The target is a DUF302 domain-containing protein from Catenuloplanes.

Target sequence: MSATARHLAFALQALGETTNDVAEFLTAGGWTGLRSDGRACPIAIYLSSVVPNISDVYVTPYELVVVTADGEEIDTVLPVGPSDFVSAFDDGAYDDLAAVITDEFGEVTDDLER

Starting antibody Fv, numbered sequentially along each chain: VH: QVQLQESGPGLVAPSQSLSITCTVSGFSSTDYDDNWVRQPPGKGLEWLGMILFNGIEFYNSALKSRLSISKDNSKSQVFLKMNSLHTDDTARYYCARDDGEVLEYWGQGTTLTVSS VL: DIVLTQSPASLSASVGETVTITCRASGNIEGYLAWYQQKQGKSPQLLVYYATSLADGVPSRFSGSGSGTQYSLKINSLQPDDFGSYYCQHDYTPPLTFGGGTKLEIK

All structures and binding effects described here are computed predictions, not experimental measurements.

## Heavy-chain D33M

The first mutant, heavy-chain D33M in CDR-H1, is a better predicted binder than the starting design. The aspartate forms a salt bridge with target R6 and a hydrogen bond to target H7. Methionine gives up both, instead lying against these residues and reaching F10 on the same target helix. Nearby, heavy-chain Y32 gains a backbone hydrogen bond to target H7, while some contacts elsewhere lapse.

A flexible, nonpolar side chain probably suits this partly aromatic surface, and the lost charge may be affordable because heavy-chain D98 and light-chain D91 also pair with target R6. This mutant becomes the parent sequence.

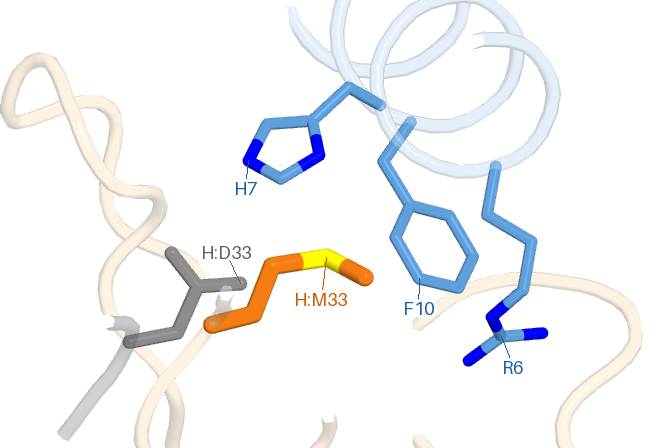
Heavy-chain D33M, with the old side chain in gray, the new one in orange and target R6, H7 and F10 in blue. Here and below, any dashes link polar atoms that lie close in one sampled model; the description keeps to bonds found in a majority of the models.

## Heavy-chain F53I

With heavy-chain F53I in CDR-H2, computed binding goes down sharply. Phenylalanine only grazes target H7 in the parent model, whereas isoleucine rests against target H7 and P52. These added contacts do not explain the loss, though a branched side chain may fit less well than a flat ring. F53 stays.

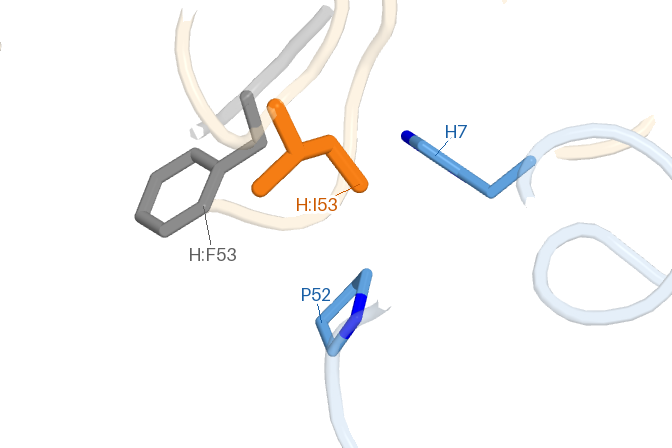
Heavy-chain F53I beside target H7 and P52.

## Heavy-chain L52V and G100Q

Together, heavy-chain L52V and G100Q are predicted to be strongly deleterious. In the parent sequence, L52 of CDR-H2 contacts target H7 and F10, and G100 of CDR-H3 brushes target M1, A3 and R6. The mutant cannot be placed reliably on the target, so its contacts are unknown. Valine may be too short, or glutamine too large for the glycine site, but neither is tested alone. Both are discarded.

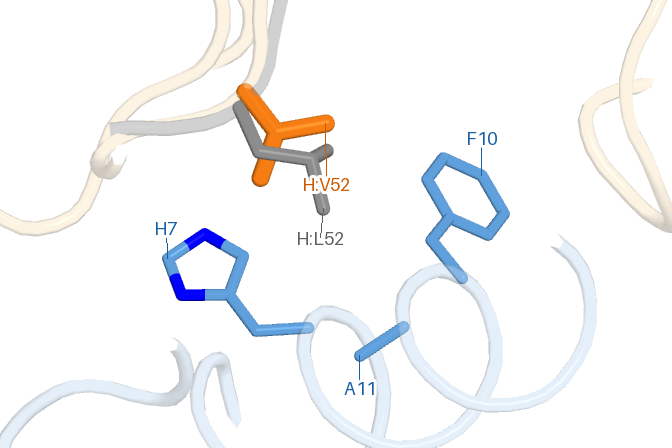
Heavy-chain L52V with target H7, F10 and A11.

## Heavy-chain M33Y

Heavy-chain M33Y gives a far poorer predicted binder. Methionine nestles against target R6, H7 and F10, while the tyrosine mutant has no dependable bound model. A rigid, bulky ring plausibly cannot adapt to this space as methionine does. The parent sequence keeps M33.

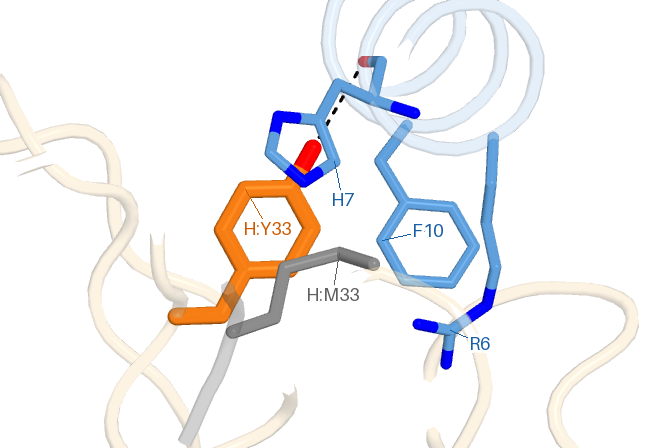
Heavy-chain M33Y with target R6, H7 and F10.

## Heavy-chain T30S

The heavy-chain substitution T30S, in CDR-H1, is predicted to be neutral. Threonine lightly touches the target loop at P52 and N53, and serine makes a hydrogen bond to that asparagine. Such a bond may add little where water competes for it, and both side chains offer a hydroxyl. T30 is retained.

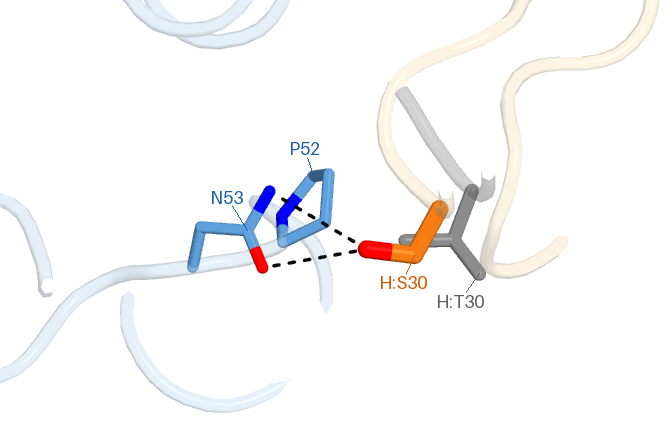
Heavy-chain T30S near target P52 and N53.

## Heavy-chain F53Y

Computed binding is essentially unchanged by heavy-chain F53Y. Where phenylalanine skims target H7, tyrosine contacts target H7 and P52 and forms a backbone hydrogen bond with the histidine. Set beside the isoleucine result, this suggests that the aromatic ring matters and the extra hydroxyl is merely tolerated. The parent sequence stands.

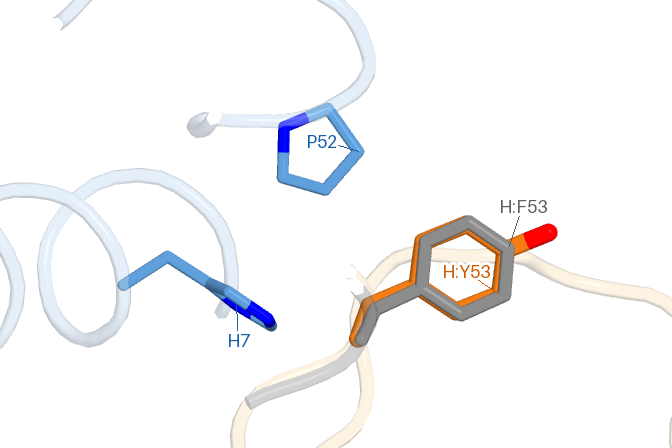
Heavy-chain F53Y beside target H7 and P52.

## Heavy-chain F58V

Heavy-chain F58V, in CDR-H2, is predicted to impair binding severely. Phenylalanine lies across target F10 and A14, one helical turn apart. The valine mutant yields no trustworthy complex, but a short side chain would probably fail to cover this nonpolar patch. The substitution is dropped.

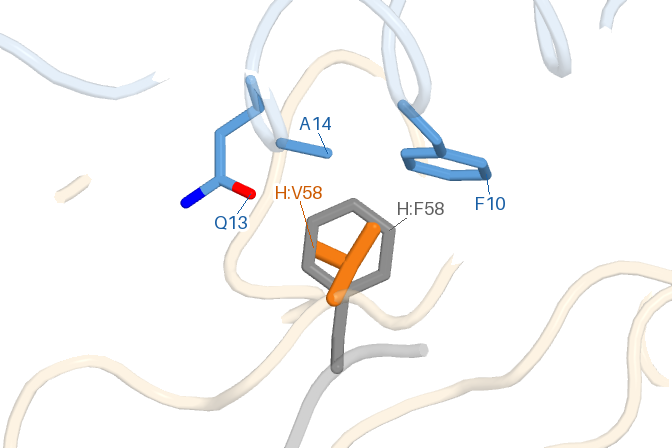
Heavy-chain F58V with target F10, Q13 and A14.

## Heavy-chain F58K

For heavy-chain F58K, the predicted effect is strongly negative. Again the bound arrangement is too uncertain to show what replaces the ring's contacts with target F10 and A14. Lysine is long but charged, so the two results suggest that reach is not enough and that a broad nonpolar face is needed. F58 remains.

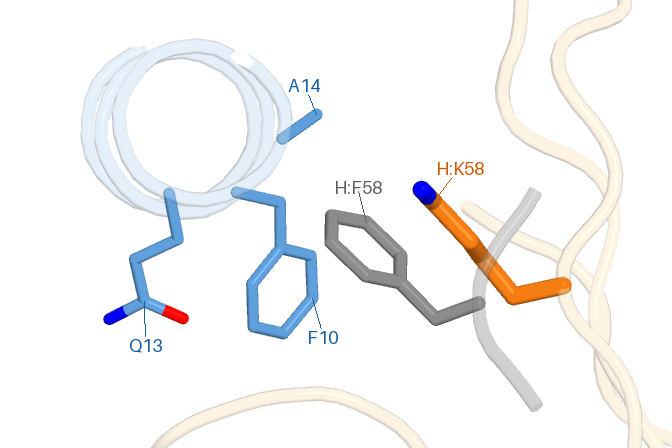
Heavy-chain F58K with target F10, Q13 and A14.

## Light-chain P94A

Light-chain P94A, in CDR-L3, is predicted to improve binding. Alanine preserves proline's contact with target F10 and adds a backbone hydrogen bond to target Q13. Light-chain L96 also settles against target F10, although light-chain T93 loses its hydrogen bond to target Q13. Replacing proline frees a backbone NH and relaxes the loop's geometry, which may let it sit better along the helix. This mutant is the new parent sequence.

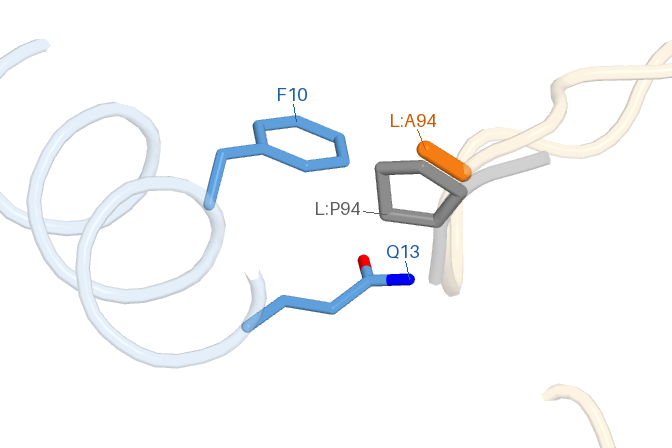
Light-chain P94A beside target F10 and Q13.

## Heavy-chain F53I revisited

In the updated parent sequence, heavy-chain F53I makes a poorer predicted binder. Here phenylalanine contacts target H7 and P52 and has a backbone hydrogen bond to the histidine. Isoleucine keeps only the proline contact, and a hydrogen bond that heavy-chain T30 now makes to target N53 disappears. Isoleucine thus loses in both backgrounds, supporting a preference for a ring, and is again set aside.

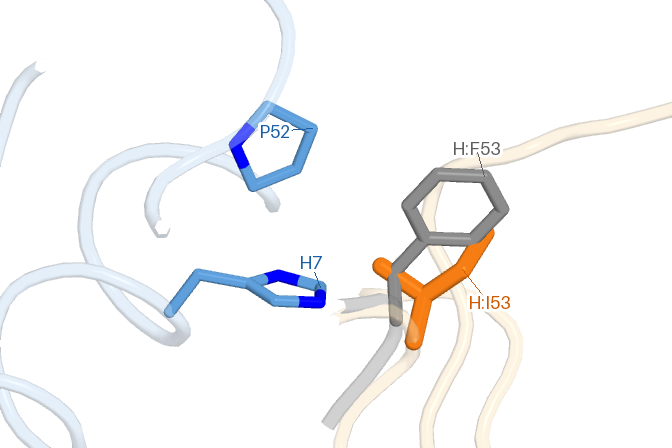
Heavy-chain F53I with target H7 and P52.

## Heavy-chain E101L and light-chain Y32Q

Combining heavy-chain E101L with light-chain Y32Q leaves computed binding about level. Position 101 in CDR-H3 scarcely reaches target R6 as either glutamate or leucine. In CDR-L1, tyrosine rests on target M1, which glutamine only brushes. Both sites appear peripheral, although a double mutant could conceal opposing effects. Neither substitution is kept.

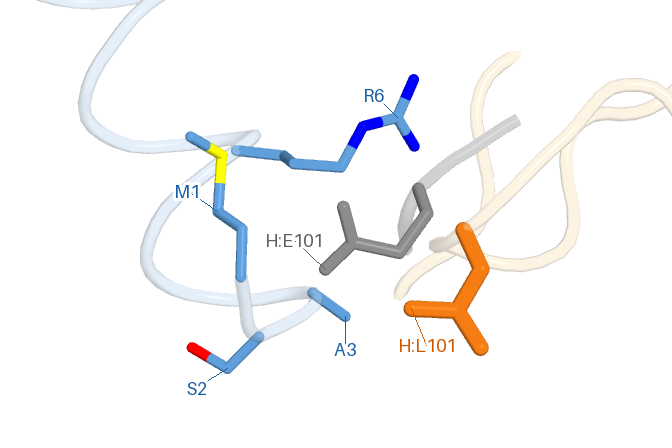
Heavy-chain E101L with target M1, S2, A3 and R6.

## Heavy-chain N54A and light-chain Y92L

The pair heavy-chain N54A and light-chain Y92L is predicted to be beneficial. In CDR-H2, alanine gives up asparagine's hydrogen bonds to the backbone of target S49 and V50 but still touches that valine. Position 92 in CDR-L3 has no stable target contact before or after. Elsewhere, heavy-chain D31 gains a hydrogen bond to target N53 and heavy-chain L52 reaches target A11, while light-chain A94 loses touch with target F10.

The gain may come from a subtle resettling of the loops, and it cannot be assigned to either substitution alone. Both enter the parent sequence.

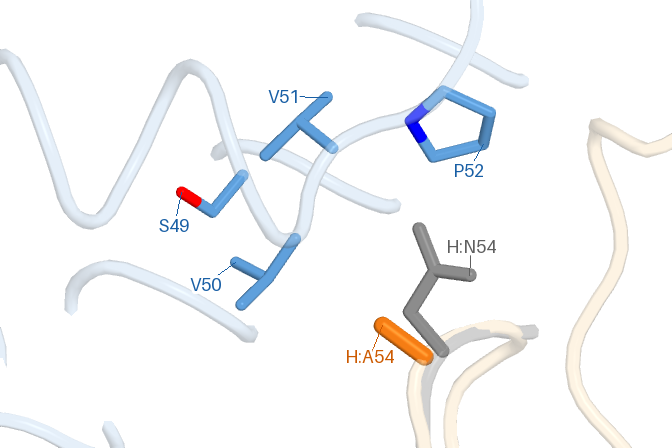
Heavy-chain N54A with target S49, V50, V51 and P52.

## Light-chain A94H

Light-chain A94H sends computed binding down steeply. Histidine retains alanine's backbone hydrogen bond to target Q13, light-chain L92 gains one to the same residue, and heavy-chain F53 separates from target P52. These changes do not readily account for so large a loss. Since alanine outperforms both proline and histidine, this site may prefer a small residue with an unconstrained backbone. A94 stays.

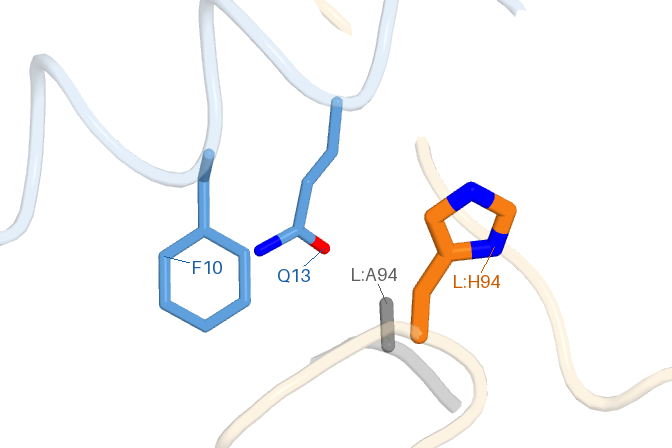
Light-chain A94H beside target F10 and Q13.

## Heavy-chain E101L

On its own, heavy-chain E101L has no appreciable predicted effect. Neither glutamate nor leucine holds a lasting contact with the target, which probably explains why the charge is dispensable. The parent sequence is unchanged.

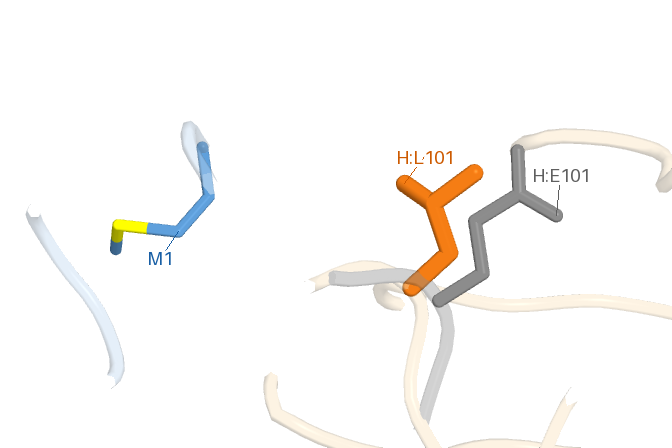
Heavy-chain E101L with target M1.

## Light-chain Y32Q

Light-chain Y32Q alone is predicted to be neutral. Its contact with target M1 fades, light-chain Y50 meets target R6, and heavy-chain D31 and F53 lose their links to target N53 and P52, respectively. The tyrosine's contact with the target's N-terminus seems to contribute little, but glutamine offers no advantage and is not adopted.

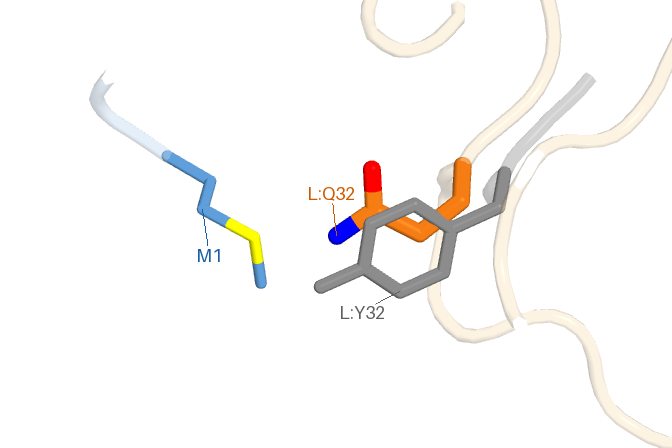
Light-chain Y32Q with target M1.

## Light-chain T93N

The light-chain T93N mutant, altered in CDR-L3, is neither a better nor a poorer predicted binder. Threonine leans on target Q13, whereas asparagine only grazes target F10 and Q13. Close contact from this side chain appears unimportant, and T93 is retained.

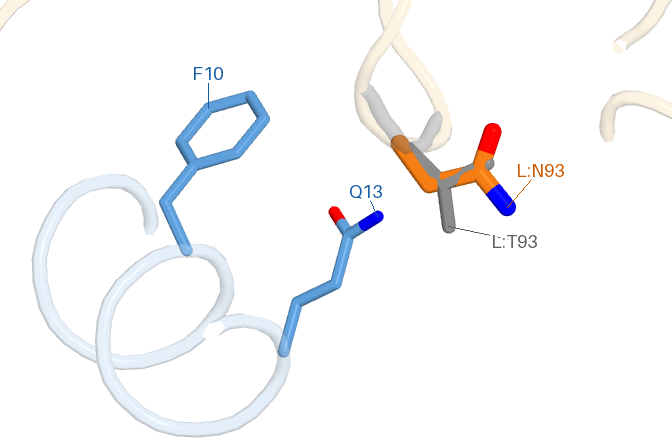
Light-chain T93N beside target F10 and Q13.

## The resulting design

The best design carries heavy-chain D33M and N54A with light-chain Y92L and P94A. It is a far better predicted binder than the starting antibody, and its interface is modelled with confidence.

Final sequence: VH: QVQLQESGPGLVAPSQSLSITCTVSGFSSTDYMDNWVRQPPGKGLEWLGMILFAGIEFYNSALKSRLSISKDNSKSQVFLKMNSLHTDDTARYYCARDDGEVLEYWGQGTTLTVSS VL: DIVLTQSPASLSASVGETVTITCRASGNIEGYLAWYQQKQGKSPQLLVYYATSLADGVPSRFSGSGSGTQYSLKINSLQPDDFGSYYCQHDLTAPLTFGGGTKLEIK

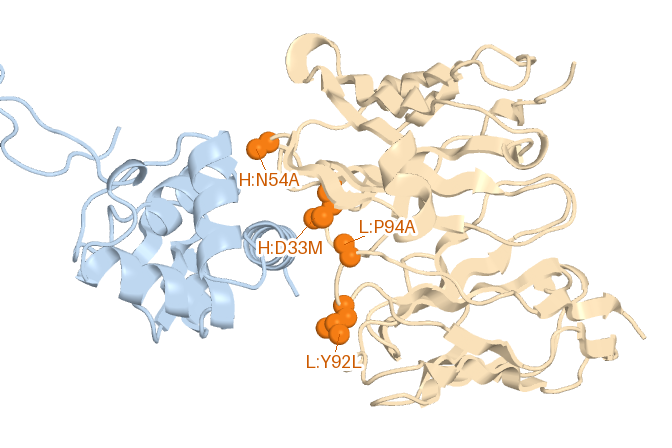
The final complex, with the target in pale blue, the binder in pale orange and the substituted side chains as orange spheres.

## What the predictions favor

The predictions favor nonpolar coverage of the target helix around H7, F10 and A14. That means flexible methionine at heavy-chain 33, phenylalanine at heavy-chain 58, and an aromatic ring at heavy-chain 53, beside target H7 and P52. Heavy-chain M50 and L52 and light-chain L96 complete the surface around target F10, while heavy-chain D98 and light-chain D91 supply salt bridges to target R6, although none of these is varied alone.

Small alanine is favored at light-chain 94, where the hydrogen bond to target Q13 runs through the backbone. Alanine at heavy-chain 54 and leucine at light-chain 92 are supported only as a pair. Heavy-chain 30 and 101 and light-chain 32 and 93 tolerate the substitutions tried, without benefit.

The models argue against tyrosine at heavy-chain 33, histidine at light-chain 94, the heavy-chain L52V and G100Q combination, and removing the ring at heavy-chain 53 or 58. Overall, they appear to reward a good fit along the helix more than additional hydrogen bonds.